# Fitting a helical minibinder to a DUF2605 protein

The DUF2605 domain-containing protein from Synechococcales presents a mostly helical surface on which leucines, methionines and aromatic rings lie among charged and polar groups. A partner has to cover the oily side chains while compensating any polar group that it strips of water. Here that task falls to a 66-residue minibinder with two helices.

Target sequence: MSDLPSTPDSTPRPGAAGELLDQLLGSLLLDFDFWFDRGLLLLQHCPESVLATEDQEALSERLDTARKELIAARTLRSAAPVSMALDMQAMAPWHRLVLSVWNLSAELRQAGVVLPELPPAPKP

Starting binder: SDDLKKLLEEILDYIESTKKAIKEVRKELKKEGEGSEEIKDILDEIDGYVKKAERKYRRLKRRLNQ

The two are predicted to dock like this:
């Protein structure tokens, strides 16, 4: 039954905590997708005076890469809904990216940059 | 301006909702007898980044209201 010594029963029957964590992780994956899209849109309107061109390109590349990682994470989650190991290793960089997007949004507004009408942030 | 204050409220509302979800998972984890260190470690990491973000944006909001 447990032929894999490094992965004992890795698909446990979820208790209430496991189900709530899975719901939280699913909600976070959707929230990350929203904020990464927002970041790419903000960069389309970002002058060099707010963020240098090289830094804009680096942020855009990180956002594009993170969106591909989200696709992979959603695929793994649909196949194994309570798998937490892969999501955990990716979560810290994704949170840092969201912070970068929030910082950019605030800086653009402080600089008076005209932005298109943006959809509202997701609500839990 | 008003747009910046609205942005900060939106961010802080998102942060507060995430904190509430984390607290609910912790409550259920304690009821279940502590079987899963993985769940606790995941929550601690998420909570760490959420708390860092909260401190930053609450400080900015206070400065804008002064």
């Amino acid at each position: 039954m447990s032929d894999l010594p490094s992965t004992p029963d890795s698909t446990p029957r979820p208790g209430a905590a496991g189900e709530l964590l899975d719901q939280l992780l699913g909600s976070l994956l959707l929230d990350f997708d929203f904020w990464f899209d927002r970041g790419l849109l903000l960069l389309q309107h970002c002058p060099e005076s707010v963020l240098a061109t090289e830094d804009q390109e680096a942020l855009s590349e990180r956002l594009d890469t993170a969106r591909k990682e989200l696709i992979a994470a959603r695929t793994l989650r649909s196949a194994a809904p309570v798998s937490m190991a892969l999501d955990m290793q990716a979560m810290a960089p994704w949170h840092r990216l969201v912070l970068s997007v929030w910082n950019l949004s605030a800086e653009l507004r402080q600089a008076g940059v005209v932005l298109p009408e943006l959809p509202p942030a997701p609500k839990p | 301006s008003d747009d910046l204050k609205k942005l900060l409220e939106e961010i802080l509302d998102y942060i507060e909702s995430t904190k509430k979800a984390i607290k609910e998972v912790r409550k259920e984890l304690k009821k279940e007898g502590e079987g899963s260190e993985e769940i606790k470690d995941i929550l601690d990491e998420i909570d760490g980044y959420v708390k860092k973000a909260e401190r930053k944006y609450r400080r900015l909001k206070r400065r804008l209201n002064q």

All structures, and the effects of all sequence changes, are computed rather than measured. Each candidate carries one or two swaps in the binder and is compared with the template, the best design so far.

## 1. p.Ile11Val

The p.Ile11Val variant shows poorer predicted binding. In the template, Ile11 of helix 1 rests against target Trp102. Valine keeps the branching but is one carbon shorter, so it may cover the indole ring less well. The candidate has no reliable pose in which to check this, and isoleucine stays.

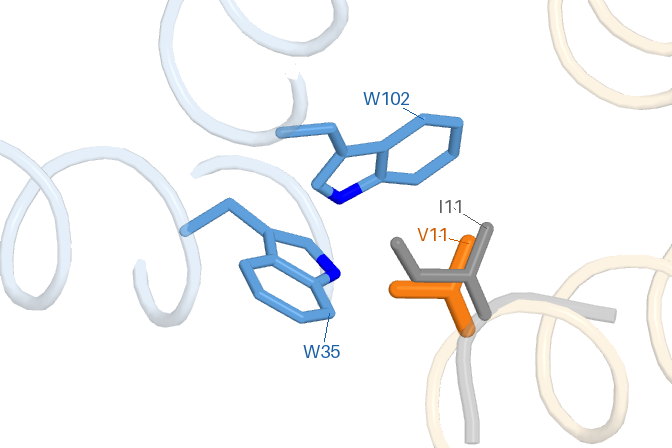
The p.Ile11Val swap, with the old side chain gray, the new one orange, and target Trp35 and Trp102 blue. Here and below, any dashes link polar atoms that lie close in one sampled model; the text goes by what most predictions agree on, which may be fewer bonds.

## 2. p.Val25Ala and p.Glu32Leu

With p.Val25Ala and p.Glu32Leu included, the binder is expected to underperform the template. Binder Val25 lies against target Leu20 and Leu21, while binder Glu32 hydrogen-bonds to the backbone of target Ala16 and Ala17. Alanine offers less nonpolar surface, and a leucine side chain cannot accept hydrogen bonds. Either loss could matter, but the new placement is uncertain.

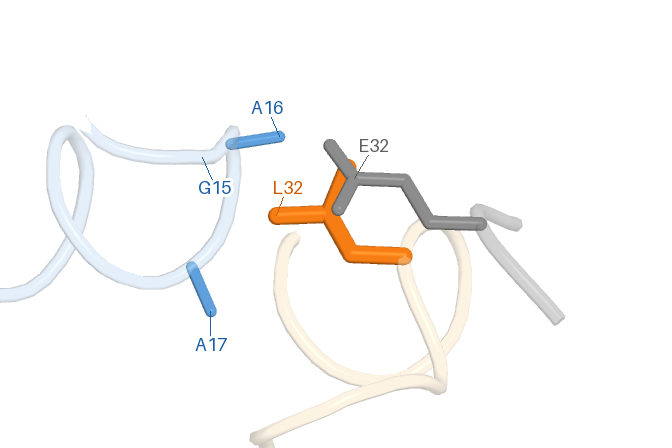
The p.Glu32Leu swap beside target Gly15, Ala16 and Ala17.

## 3. p.Glu28Lys and p.Leu43Asp

For p.Glu28Lys with p.Leu43Asp, the computed result is weaker binding. Binder Glu28 lies along target Ala16, Ala17 and Leu20, and binder Leu43, in helix 2, grazes target Leu21 and Leu24. One swap reverses a charge, and the other brings a carboxylate near hydrocarbon, where shedding water is costly. No dependable pose emerges, and the two effects cannot be separated.

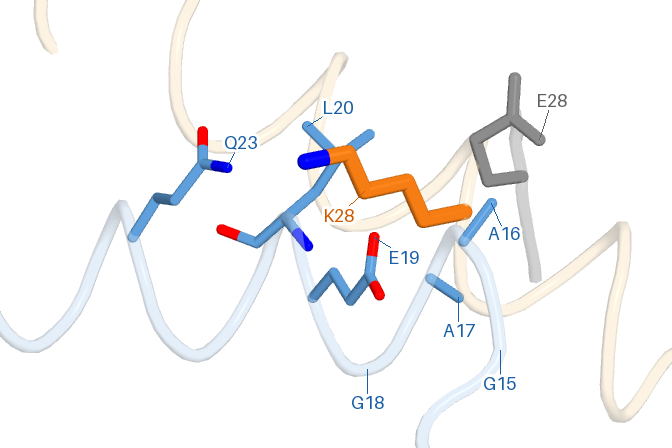
The p.Glu28Lys variant laid onto the template's pose, near target Ala16, Ala17, Glu19 and Leu20.

## 4. p.Asp3Tyr and p.Leu7Ile

With p.Asp3Tyr and p.Leu7Ile, the modelled binder appears to hold the target less tightly. Binder Asp3 sits against target Arg109, and binder Leu7 meets target Ser105, Ala106 and Arg109. Tyrosine removes a negative charge beside the arginine, while isoleucine moves a branch closer to the backbone. Either might spoil the fit, although the new contacts are unresolved.

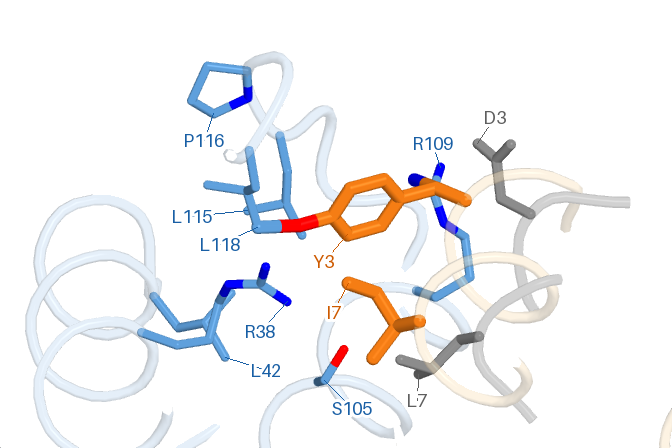
The p.Leu7Ile and p.Asp3Tyr swaps, with target residues including Arg38, Ser105 and Arg109.

## 5. p.Glu45Phe

Taken alone, p.Glu45Phe is predicted to give tighter binding than the template. Glu45, in binder helix 2, leans on target Met88. Phenylalanine keeps that contact and also reaches target Ala92. A nonpolar ring probably suits the thioether and methyl groups of this patch better than a carboxylate does. This candidate becomes the template.

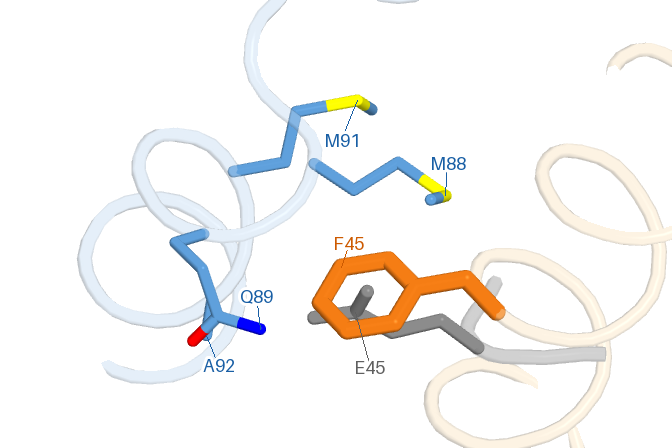
The p.Glu45Phe swap beside target Met88, Gln89, Met91 and Ala92.

## 6. p.Leu43Tyr

Introducing p.Leu43Tyr is predicted to lower binding sharply. Binder Leu43 only brushes target Leu21, so its direct contact does not explain the size of the loss, and the candidate cannot be placed with confidence. The larger, hydroxyl-bearing ring may crowd the interface or disturb the packing between the binder's own helices. Leucine stays.

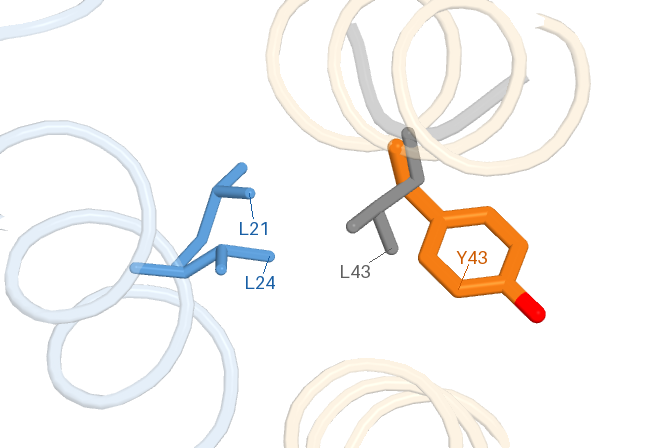
The p.Leu43Tyr swap with target Leu21 and Leu24.

## 7. p.Ile22Ala and p.Ile39Leu

The variant with p.Ile22Ala and p.Ile39Leu shows far poorer predicted binding. Binder Ile22 just reaches target Leu24, whereas binder Ile39 presses on target Leu21. Alanine could leave a cavity within the binder, and leucine presents a different shape despite its equal size. Both explanations remain conjecture without a trustworthy pose.

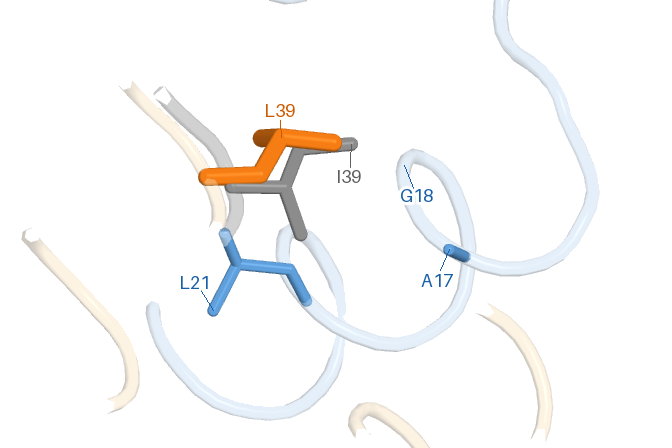
The p.Ile39Leu swap near target Ala17, Gly18 and Leu21.

## 8. p.Tyr14Ile and p.Glu38Val

When it carries p.Tyr14Ile and p.Glu38Val, the binder is expected to fall short of the template. Binder Tyr14 hydrogen-bonds to target Asp31 and touches target Trp102, while binder Glu38 merely skirts target Ser83 and Met84. Isoleucine cannot supply that hydrogen bond, which is a plausible cost. The new geometry is uncertain, however, and the valine may contribute.

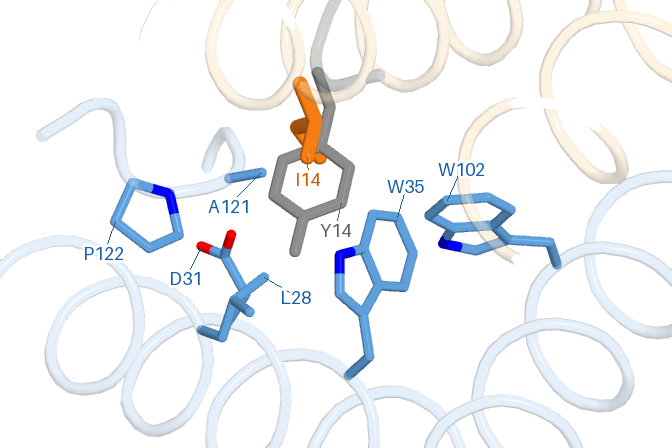
The p.Tyr14Ile swap among target Leu28, Asp31, Trp35 and Trp102.

## 9. p.Val25Arg and p.Asp41Leu

For p.Val25Arg with p.Asp41Leu, computed binding is much weaker. Binder Val25 nestles among target Ala17, Leu20 and Leu21, whereas binder Asp41 has no persistent partner on the target. Forcing a long, charged arginine into a small nonpolar site seems the likelier difficulty, though the candidate yields no settled pose.

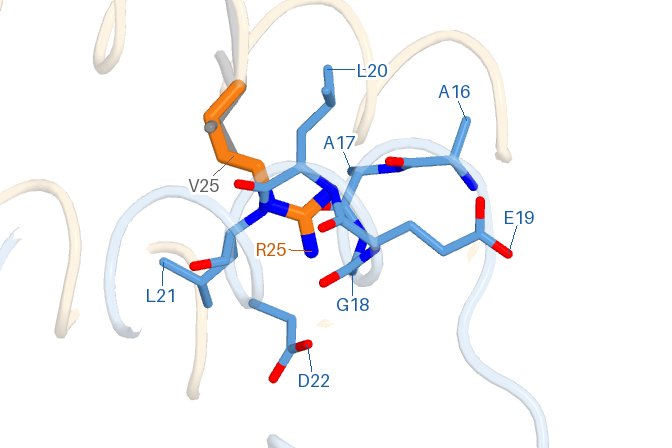
The p.Val25Arg variant laid onto the template's pose, beside target Ala17, Leu20 and Leu21.

## 10. p.Tyr14Gln and p.Ser17Arg

With p.Tyr14Gln and p.Ser17Arg, the modelled binder appears to hold the target far more tightly. Binder Gln14 gives up tyrosine's hydrogen bond to target Asp31 and its contact with target Trp102, but stays against the aspartate and hydrogen-bonds to target Trp35. Binder Arg17 keeps serine's contact with target Pro124 and adds a hydrogen bond to the backbone of target Pro122.

Elsewhere, binder Asp3 gains a backbone hydrogen bond with target Arg109, while binder Lys56 and Tyr57 lose hydrogen bonds to target Asn103. Flexible polar side chains seem to suit the middle of helix 1, though neither swap can be credited alone. Both enter the template.

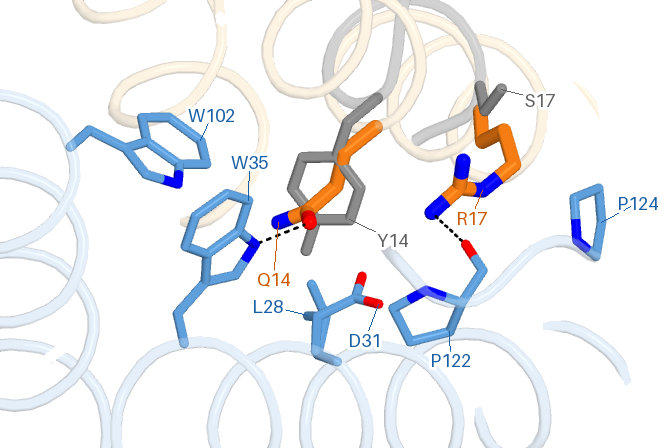
The p.Tyr14Gln and p.Ser17Arg swaps with target Asp31, Trp35, Trp102, Pro122 and Pro124.

## 11. p.Glu32Val and p.Leu43Ile

Taken together, p.Glu32Val and p.Leu43Ile are predicted to give much looser binding than the template. Binder Glu32 hydrogen-bonds to the backbone of target Ala16 and Ala17, whereas valine makes no lasting contact. Binder Ile43 grazes target Leu21 and Leu24 just as leucine does.

Exposed amide groups at the start of a helix are natural partners for a carboxylate, so losing this cap is the likelier cause, consistent with candidate 2. An effect of the isoleucine cannot be excluded.

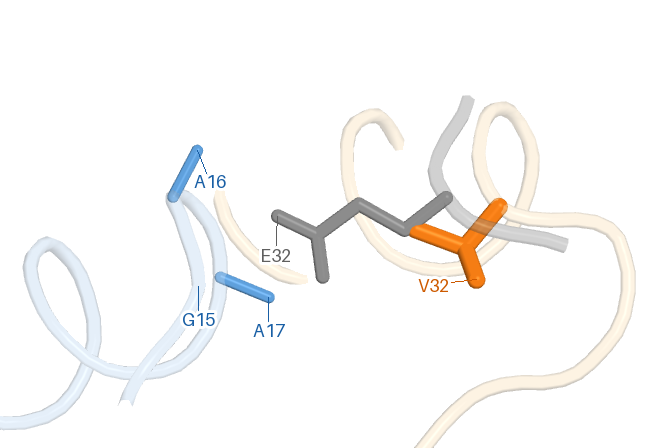
The p.Glu32Val swap beside target Gly15, Ala16 and Ala17.

## 12. p.Leu4Gln and p.Glu28Met

Introducing p.Leu4Gln and p.Glu28Met is expected to lower binding greatly. Binder Leu4 touches target Ala106 and Gln110. Glutamine keeps the alanine contact but now meets target Trp102, with a backbone hydrogen bond, while binder Met28 retains glutamate's neighbours. The whole binder shifts, and its Leu7 leaves target Ser105 and Ala106. The new contacts apparently fail to repay those lost.

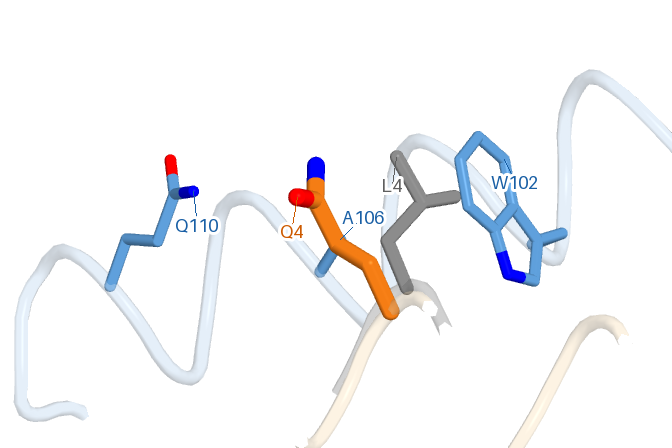
The p.Leu4Gln swap, with the old binder laid onto the new pose, near target Trp102, Ala106 and Gln110.

## 13. p.Glu38Ile and p.Tyr49Met

The variant with p.Glu38Ile and p.Tyr49Met shows better predicted binding. In helix 2, binder Tyr49 rests on target His95. Methionine keeps that contact, adds a backbone hydrogen bond with the histidine and reaches target Met91, perhaps because a flexible chain follows this surface better than a rigid ring. Binder position 38 has no stable target contact before or after, but could act indirectly.

Farther away, binder Glu10 and Ile11 gain contact with target Trp35, and the glutamate forms a salt bridge with target Arg38. Some contacts lapse, including the hydrogen bond from binder Arg17 to target Pro122. Both swaps join the template.

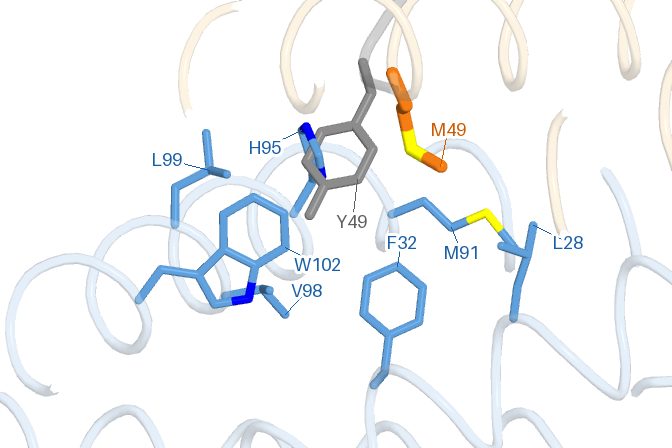
The p.Tyr49Met swap among target Phe32, Met91, His95 and Leu99.

## 14. p.Glu10Gln

With p.Glu10Gln included, the binder is expected to track the template closely. The neutral amide loses binder Glu10's salt bridge with target Arg38, but stays on target Trp35 and also meets target Phe34, Leu118 and Ala121. Binder Arg63 loses its salt bridge with target Glu107 as well. Broader packing may offset the lost ion pairs. The template keeps glutamate.

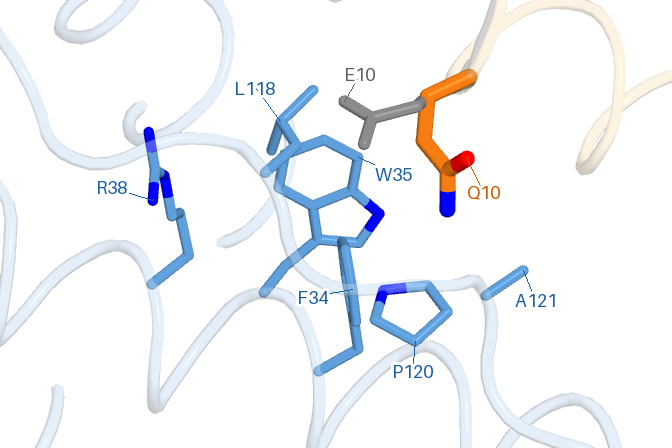
The p.Glu10Gln swap with target Phe34, Trp35, Arg38, Leu118 and Ala121.

## 15. p.Asp3Gly and p.Leu4Met

For p.Asp3Gly with p.Leu4Met, the computed result is far weaker binding. Binder Asp3 and Leu4 both lie against target Arg109, the aspartate also making a backbone hydrogen bond with it. Their replacements scarcely reach the target, and binder Leu7 loses contact with target Ser105. Glycine removes a complementary charge and tends to loosen helices, so this end of helix 1 may fray.

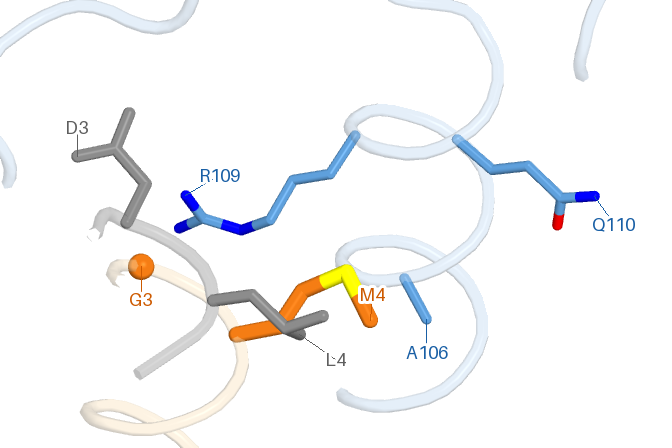
The p.Leu4Met and p.Asp3Gly swaps near target Ala106, Arg109 and Gln110.

## 16. p.Leu4Met and p.Lys52Glu

Taken as a pair, p.Leu4Met and p.Lys52Glu may well match the template in predicted binding. Binder Met4 keeps leucine's contact with target Arg109 and adds target Ala106. Binder Glu52 hydrogen-bonds to target His95, which lysine only brushes. These additions bring no clear gain, so neither is kept. Methionine's acceptability here points to glycine as the problem in candidate 15, unless the glutamate masks a cost.

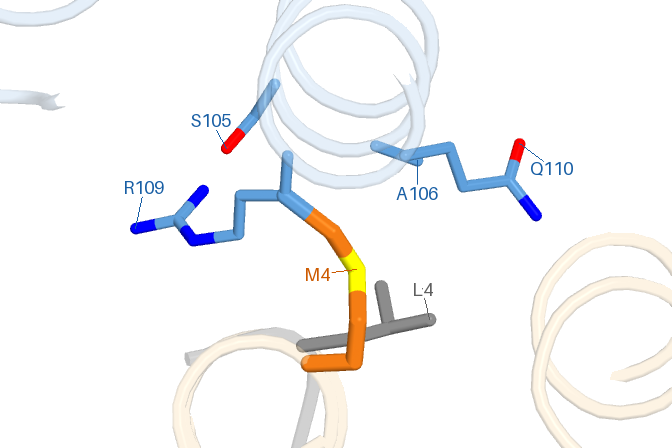
The p.Leu4Met swap beside target Ser105, Ala106, Arg109 and Gln110.

## 17. p.Val25Thr and p.Ala53Ser

With p.Val25Thr and p.Ala53Ser, the modelled binder appears to hold the target much less tightly. Binder Thr25 keeps valine's contacts with target Ala17, Leu20 and Leu21. Binder Ala53 sits on target Trp102, whereas serine hydrogen-bonds to target His95 instead. Each swap puts a hydroxyl at a nonpolar contact, and the cost of dehydrating either may outweigh the new bond.

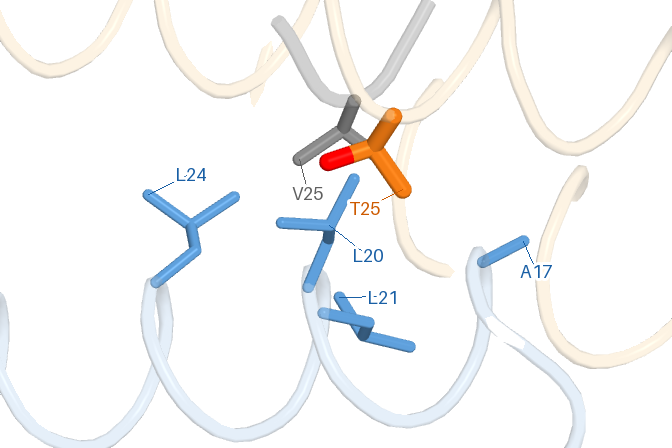
The p.Val25Thr swap among target Ala17, Leu20, Leu21 and Leu24.

## 18. p.Glu24Asp and p.Met49Phe

Introducing p.Glu24Asp and p.Met49Phe is predicted to lower binding steeply. Binder position 24 hardly reaches target Leu20 in either form. Binder Phe49 keeps contact with target Met91 and His95 and adds target Phe32, but the backbone hydrogen bond with the histidine disappears, as does the bond from binder Arg17 to target Ser27. The rigid ring may unseat the binder, although aspartate's lower helix propensity could also contribute.

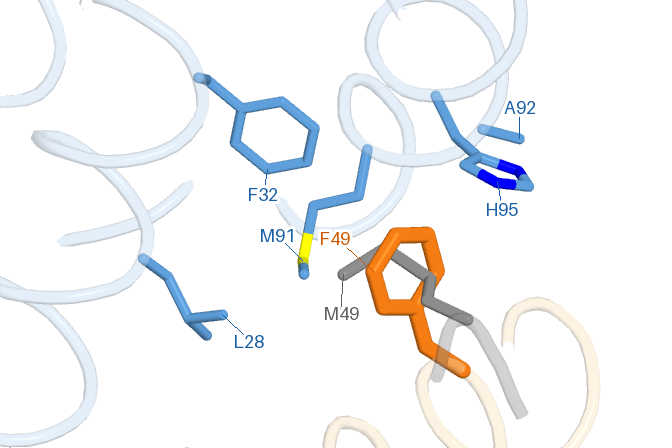
The p.Met49Phe swap with target Leu28, Phe32, Met91 and His95.

## The resulting design

Candidate 13 is the best design overall, with far better predicted binding than the start. It carries p.Tyr14Gln, p.Ser17Arg, p.Glu38Ile, p.Glu45Phe and p.Tyr49Met.

Final binder: SDDLKKLLEEILDQIERTKKAIKEVRKELKKEGEGSEIIKDILDFIDGMVKKAERKYRRLKRRLNQ

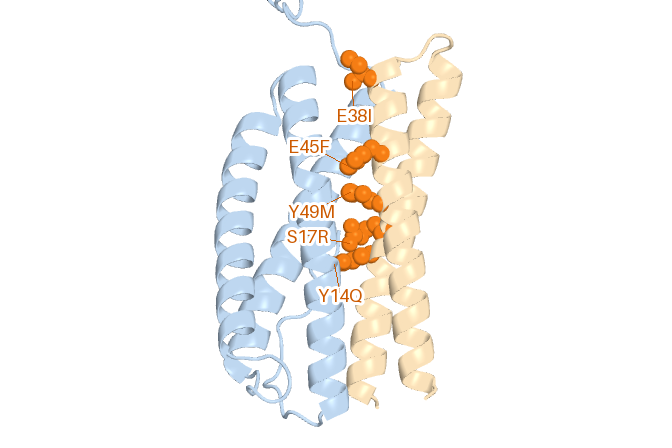
The final complex, with the target pale blue, the binder pale orange and the side chains that differ from the start as orange spheres.

## What this target asks of a binder

The predictions favor closely fitted nonpolar side chains over the target's leucines and methionines. Binder Val25, Ile39, Ile42 and Ile46 cover the strip from target Ala17 to Leu28, and binder Phe45 and Met49 cover target Met88, Met91 and His95. Phenylalanine at 45 is the only gain traced to a single swap. Binder Leu7 and Ile11 meet target Trp35, while binder Ile11, Ala53, Lys56 and Leu60 gather around target Trp102.

Polar groups are favored where they have partners: binder Asp3 at target Arg109, binder Gln14 at target Trp35, binder Arg17 at target Ser27 and Asp31, and binder Glu32 at the backbone of target Ala16 and Ala17. Binder position 10 accepts either glutamate or glutamine.

On the binder, the predictions argue against shortening Ile11 or replacing Leu43 with tyrosine. Less directly, because the evidence comes from paired swaps, they disfavor smaller or polar residues at 25, nonpolar residues at 32, glycine at 3, serine at 53 and an aromatic ring at 49. They favor a new contact chiefly when it suits the local chemistry and leaves the rest of the binder well seated.